The target is a ketosteroid isomerase-related protein from Lentzea.

Target sequence: MTTPQANAHLARTMYRHFTENDVEGVVRLLAEDYELTDMATGESIRGHDGFRDWMRRSRAGLPDAVAEVMALHQDGDVVVAEVRNHGTHTGTLTMPDGTVYPATGRRLDVRGCEVLRFRAGRIVSCTVYYDALSMAHQLGI

Starting nanobody binder, numbered sequentially: QLQLVESGGGLVQAGGSMRLSCAASRNILFRPVGWHRQAPGKQRELVAKIVGKIIDYADSVKGRFTISRDNTKNTVYLQMNSLKVEDTAVYYCAAKKGPDGSLYWGQGTQVTVSS

This is the structural model for those sequences.
Amino acid sequence: MTTPQANAHLARTMYRHFTENDVEGVVRLLAEDYELTDMATGESIRGHDGFRDWMRRSRAGLPDAVAEVMALHQDGDVVVAEVRNHGTHTGTLTMPDGTVYPATGRRLDVRGCEVLRFRAGRIVSCTVYYDALSMAHQLGI
Amino acid sequence: QLQLVESGGGLVQAGGSMRLSCAASRNILFRPVGWHRQAPGKQRELVAKIVGKIIDYADSVKGRFTISRDNTKNTVYLQMNSLKVEDTAVYYCAAKKGPDGSLYWGQGTQVTVSS
């Protein structure tokens, strides 16, 4: 029997749930103490409710957002995902500080690297790396 | 925590120019940033604010001051031209912290305009 890459499969499932706008599908994969850290902005998202809020704000801004998995690399409890995030800024985007960016109609298409850490088949953290300057430029911010 | 450090202040003659810089310890790309000033004996007042591409100025500085942002350096600038004695103040950089309107503040830089 080959040892399954269970964490990589869970990561791929998580990105599918995100793209399908299945918030609870993602939340079921997250540990209660889940933390997402955006290394470009310094924002931290904590817990299941933090993630629900983050995803709601993101989806409101980009209703057609897709998190396309370009590659997954697993080493034990760590999965590194190369992700292409793309969509169109057709809704109101609200930042964690409450700042509102009205729809621009501009396309977003950025590559990123996300480091997922697992514990007992749940995602305990995600550290997100991407080119924030490209993102800001694309959205006209 | 976001730290803001102002620089570029000093003494300048009326009619002169000065450029203030606000260096941020982290990316401020999506964050509203403003310059405020506090003259002796007066309350702190907003001078200029930048939110994405939207810029707003206090009436007292319109046409003389320009706020700009260099996102590659995490730095916001205030170019002050045609300075007047009444522009004398400590100038503070501020960035929006949360939805309650709270702000991160810098330590301030003194601008003194002499006649």

Every structure and outcome here is computed, and no binding has been measured.

## Mutant 1

Problem: The starting design is the first reference. Its Lys96, in CDR3, rests against target Asp97. How does K96L rate?

Solution: Harmful, most likely. No reliable complex is predicted, so contacts cannot explain the loss.

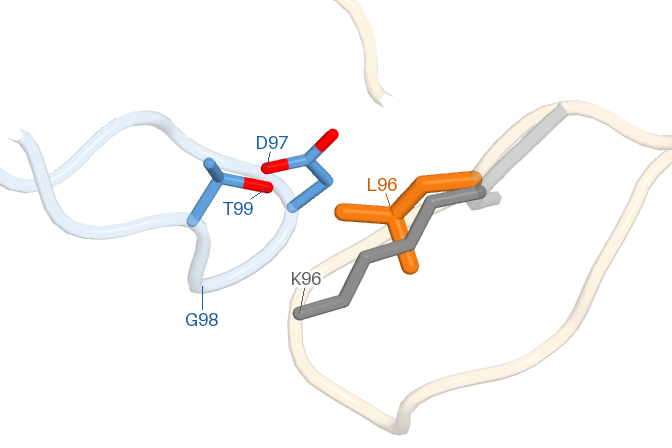
K96L overlaid on the reference pose, with the old side chain gray, the new one orange, and target Asp97, Gly98 and Thr99 blue. Dashes in these pictures mark polar contacts in a single prediction; the description keeps to bonds found in a majority of the models.

## Mutant 2

Problem: K96P replaces the same lysine beside target Asp97. Is this a poorer binder than the reference?

Solution: Yes, it is predicted to be poorer, and its placement is uncertain. Proline may constrain the backbone unfavorably.

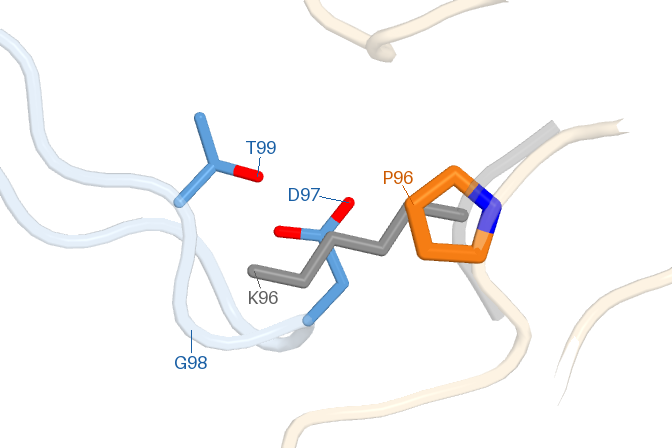
K96P overlaid on the reference pose, near target Asp97, Gly98 and Thr99.

## Mutant 3

Problem: Binder Pro32, in CDR1, lies against target Thr99. What happens with P32A?

Solution: Predicted binding improves, and this becomes the reference. The Ala32 backbone hydrogen-bonds to target Thr99, plausibly because alanine has the amide hydrogen that proline lacks.

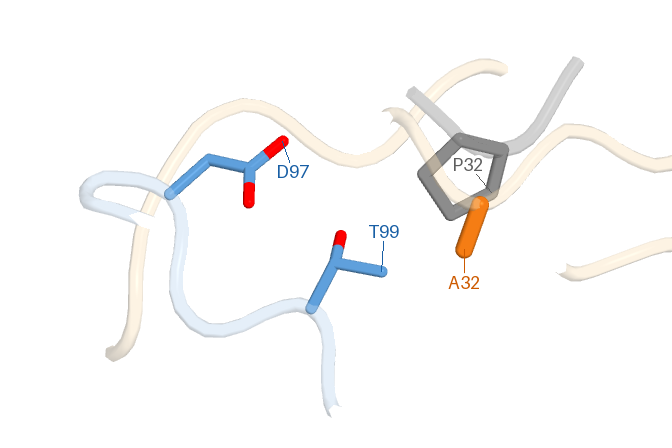
P32A beside target Asp97 and Thr99.

## Mutant 4

Problem: Binder Arg31, in CDR1, forms a salt bridge with target Asp97. True or false: R31Y costs binding.

Solution: True, and the predicted loss is large. No dependable pose emerges, probably because neutral tyrosine cannot replace the charge pairing.

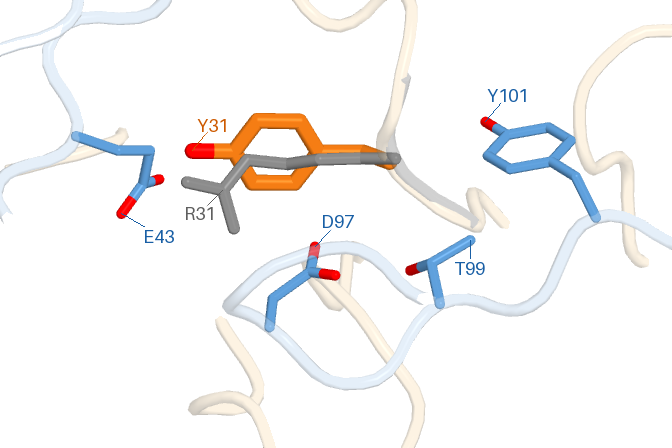
R31Y overlaid on the reference pose, near target Glu43, Asp97, Thr99 and Tyr101.

## Mutant 5

Problem: Binder Gly52, in CDR2, just grazes target Tyr101 and Ile141. Is G52N a gain, a loss or a wash?

Solution: A large predicted loss, with no convincing complex. There may be no room for a side chain, or the loop may need glycine's flexibility.

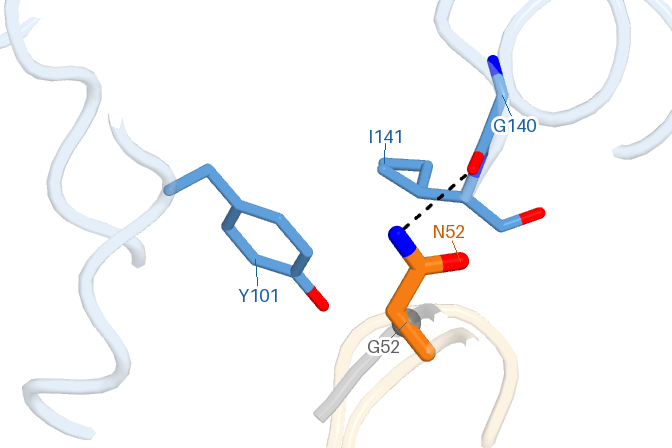
G52N beside target Tyr101, Gly140 and Ile141.

## Mutant 6

Problem: Binder Pro99, in CDR3, contacts target Asp97. Does P99A favor or disfavor binding?

Solution: Neither, by prediction, so proline stays. Ala99 makes a backbone-to-backbone hydrogen bond with target Asp97, perhaps offsetting the lost ring contact.

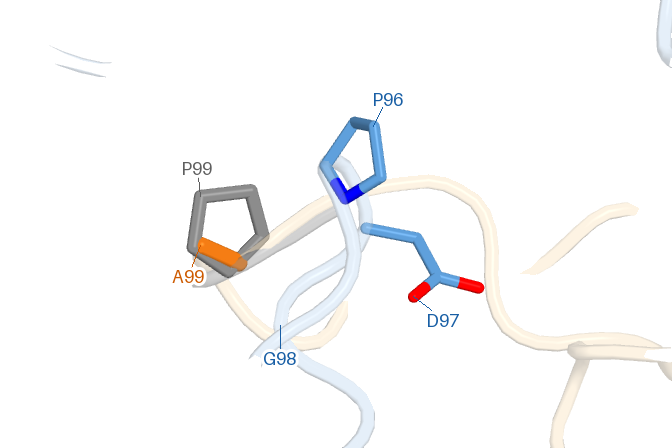
P99A beside target Pro96, Asp97 and Gly98.

## Mutant 7

Problem: Binder Ala32 hydrogen-bonds through its backbone to target Thr99. Binder Lys96 touches target Asp97 and Gly98, hydrogen-bonding to the latter's backbone. How does A32N/K96N rate?

Solution: Harmful, most likely. The modelled pose is unreliable, and neither replacement can be blamed alone.

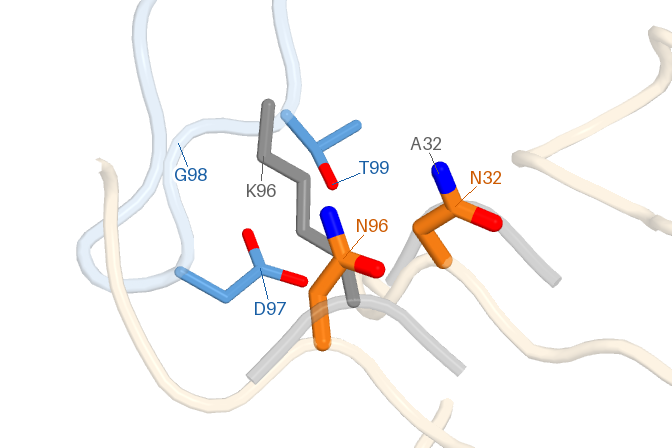
A32N/K96N beside target Asp97, Gly98 and Thr99.

## Mutant 8

Problem: Binder Ile54, in CDR2, leans on target Pro102. Is the I54R mutant a poorer binder than the reference?

Solution: No, it is predicted to be better and is carried forward. Arg54 hydrogen-bonds to the backbone of target Val100, and binder Phe30 gains packing against target Tyr101. A polar residue may suit this spot better than isoleucine.

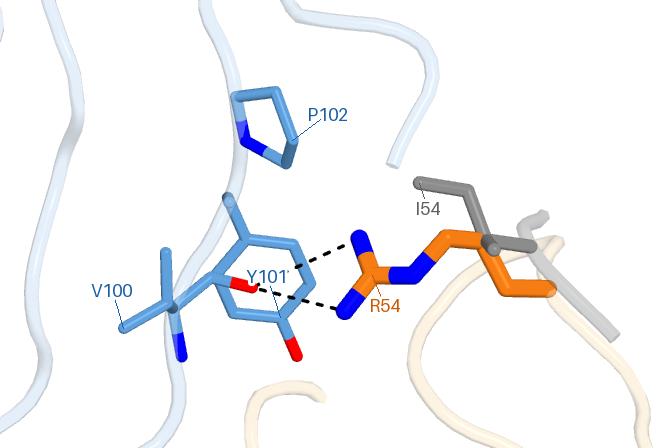
I54R beside target Val100, Tyr101 and Pro102.

## Mutant 9

Problem: Binder Lys96 contacts target Asp97 and Gly98, while the binder's own Gly98 only brushes target Asp97. What happens with K96L/G98N?

Solution: Predicted binding improves, and both replacements stay. Leu96 extends the contact to target Thr99, while Asn98 remains marginal. Binder Arg31 gains a salt bridge to target Glu43 and packing against Asp97. Binder Ala32 regains its bond to target Thr99, though binder Phe30 loses its packing against target Tyr101. Since K96L alone scored worse earlier, its effect seems to depend on Asn98 or the intervening replacements.

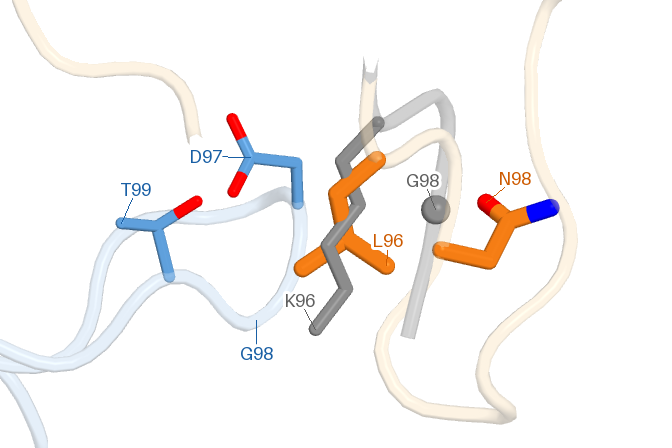
K96L/G98N beside target Asp97, Gly98 and Thr99.

## Mutant 10

Problem: Binder Leu96 spans target Asp97 to Thr99, and binder Pro99 meets target Asp97 and Gly98. True or false: L96K/P99A costs binding.

Solution: True, predicted binding falls. Lys96 and Ala99 hydrogen-bond to the backbones of target Gly98 and Asp97, respectively. However, binder Arg31 loses its packing against target Asp97, and binder Ala32 its bond to target Thr99. P99A alone was neutral earlier, which casts suspicion on lysine without proving it responsible.

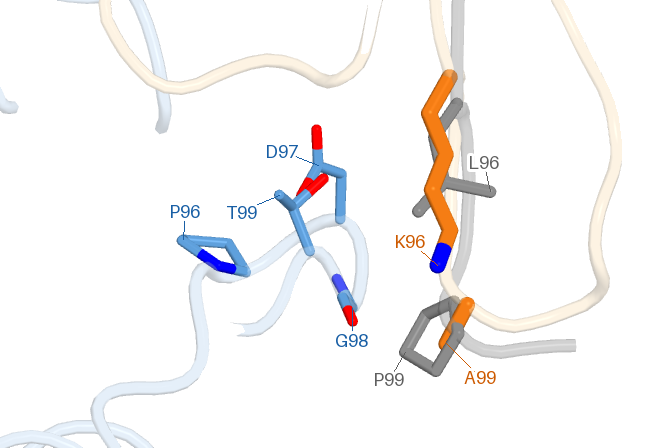
L96K/P99A beside target Pro96, Asp97, Gly98 and Thr99.

## Mutant 11

Problem: Binder Asn27, in CDR1, hydrogen-bonds to the backbone of target Ala40. Is N27L a gain, a loss or a wash?

Solution: A predicted gain, giving a new reference. Leu27 settles against target Ala40 and Thr41, while binder Leu29 loses contact with target Ala132, Leu133 and Ala136. Nonpolar packing on the loop apparently outweighs the lost bond and helix contacts.

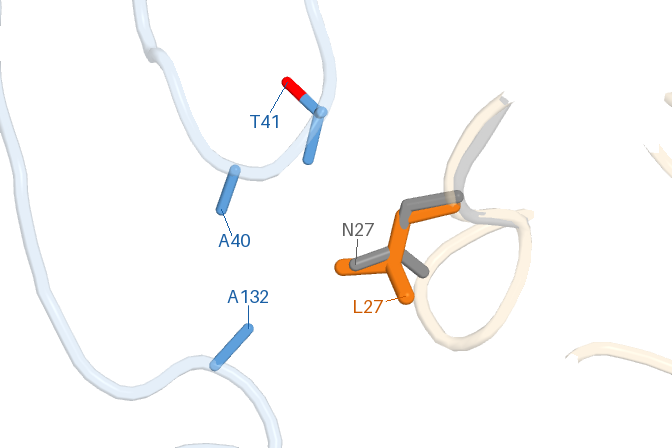
N27L beside target Ala40, Thr41 and Ala132.

## Mutant 12

Problem: Binder Val51, in CDR2, sits against target Tyr101. Does V51Y favor or disfavor binding?

Solution: It disfavors predicted binding. Tyr51 only skims target Thr99, Val100 and Tyr101, and binder Arg54 loses its bond to target Val100, although binder Leu29 recovers some helix contact. The ring is probably too bulky to fit snugly.

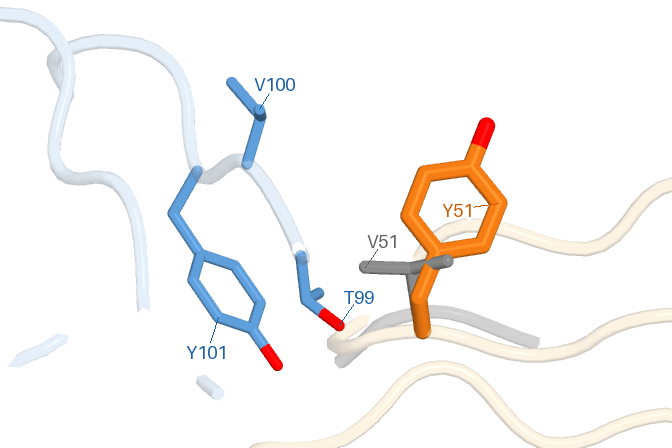
V51Y beside target Thr99, Val100 and Tyr101.

## Mutant 13

Problem: V51I replaces the same valine next to target Tyr101. How does it rate?

Solution: Neutral, most likely, so valine stays. Ile51 keeps the modelled contact, suggesting that either branched aliphatic residue fits.

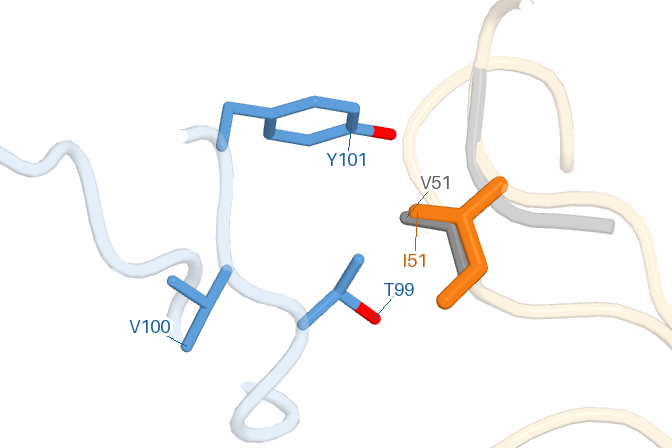
V51I beside target Thr99, Val100 and Tyr101.

## Mutant 14

Problem: Binder Ala32 has its backbone bond to target Thr99, and binder Asn98 lightly touches target Asp97. Is A32L/N98Y a poorer binder than the reference?

Solution: Yes, far poorer by prediction, with no trustworthy pose. Either larger side chain could crowd the target loop, but their effects cannot be separated.

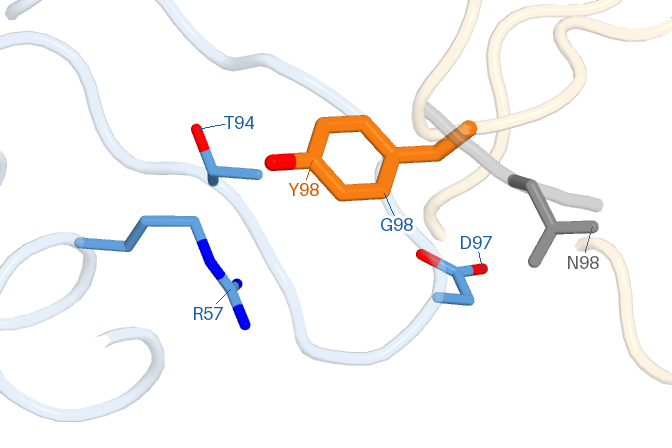
N98Y beside target Arg57, Thr94, Asp97 and Gly98.

## Mutant 15

Problem: Binder Arg54 hydrogen-bonds to the backbone of target Val100 and touches Pro102. What happens with R54S?

Solution: Predicted binding is roughly unchanged, and arginine stays. Ser54 makes no lasting contact, and binder Arg26 loses its bond to target Gly42. The earlier gain at position 54 may therefore owe more to removing isoleucine than to arginine's hydrogen bond.

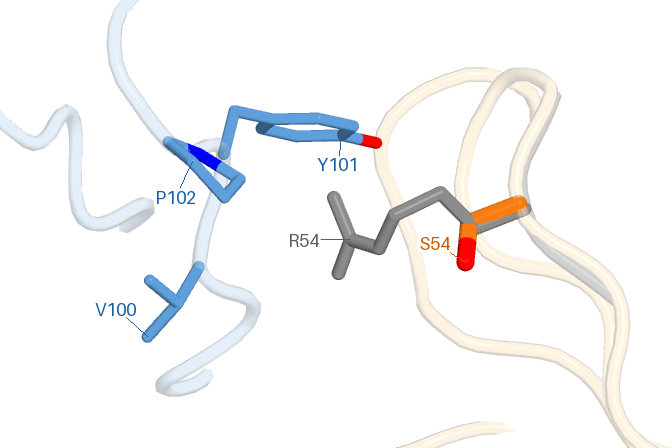
R54S beside target Val100, Tyr101 and Pro102.

## Mutant 16

Problem: Binder Leu96 lies along target Asp97, Gly98 and Thr99. True or false: L96R costs binding.

Solution: False, predicted binding is about the same, and leucine stays. Arg96 touches target Asp97 and Gly98 and hydrogen-bonds to the Asp97 backbone. This may offset the packing that binder Arg31 and Arg54 lose against target Asp97 and Pro102, respectively.

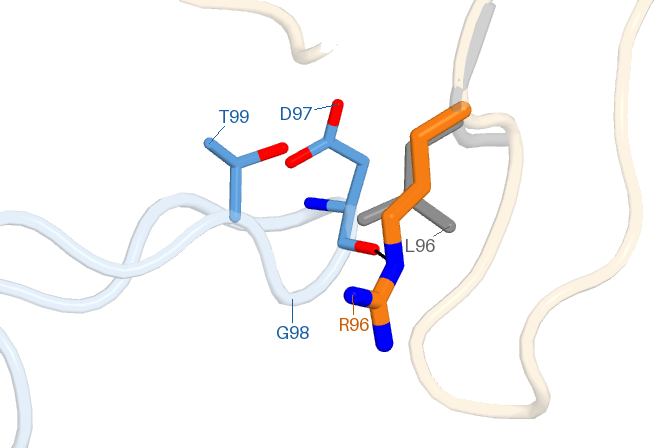
L96R beside target Asp97, Gly98 and Thr99.

## What the predictions favor

The best design carries N27L/P32A/I54R/K96L/G98N. Its interface is modelled with confidence, and it is predicted to bind far better than the start.

Its sequence: QLQLVESGGGLVQAGGSMRLSCAASRLILFRAVGWHRQAPGKQRELVAKIVGKRIDYADSVKGRFTISRDNTKNTVYLQMNSLKVEDTAVYYCAALKNPDGSLYWGQGTQVTVSS

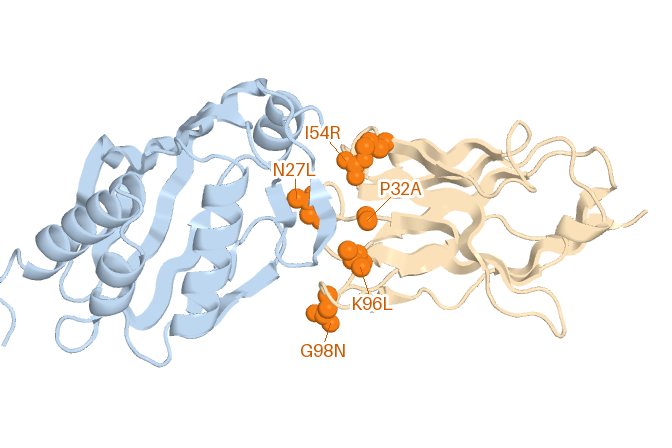
The final complex, with the target pale blue, the binder pale orange and the side chains that differ from the start as orange spheres.

CDR1 carries much of the modelled interface. Binder Phe30, never varied, nestles among target Thr41, Met95, Ala132, Met135, Ala136 and Ile141. Around it, the predictions favor leucine at binder position 27 against target Ala40 and Thr41, arginine at 31 to pair with target Glu43 and Asp97, and alanine at 32, with its backbone free to bond to target Thr99.

In the binder's CDR2, they favor valine or isoleucine at 51 against target Tyr101, glycine at 52, and a polar residue such as arginine or serine at 54. In CDR3, leucine or arginine at 96 suits the target's Asp97 loop once the other replacements, including Asn98, are present. Position 99 accepted alanine for proline when changed alone.

The predictions argue against tyrosine at binder positions 31 and 51, asparagine at 52, proline at 32 or 96, and the pairs A32N/K96N, L96K/P99A and A32L/N98Y. An extra hydrogen bond alone is no assurance of better predicted binding.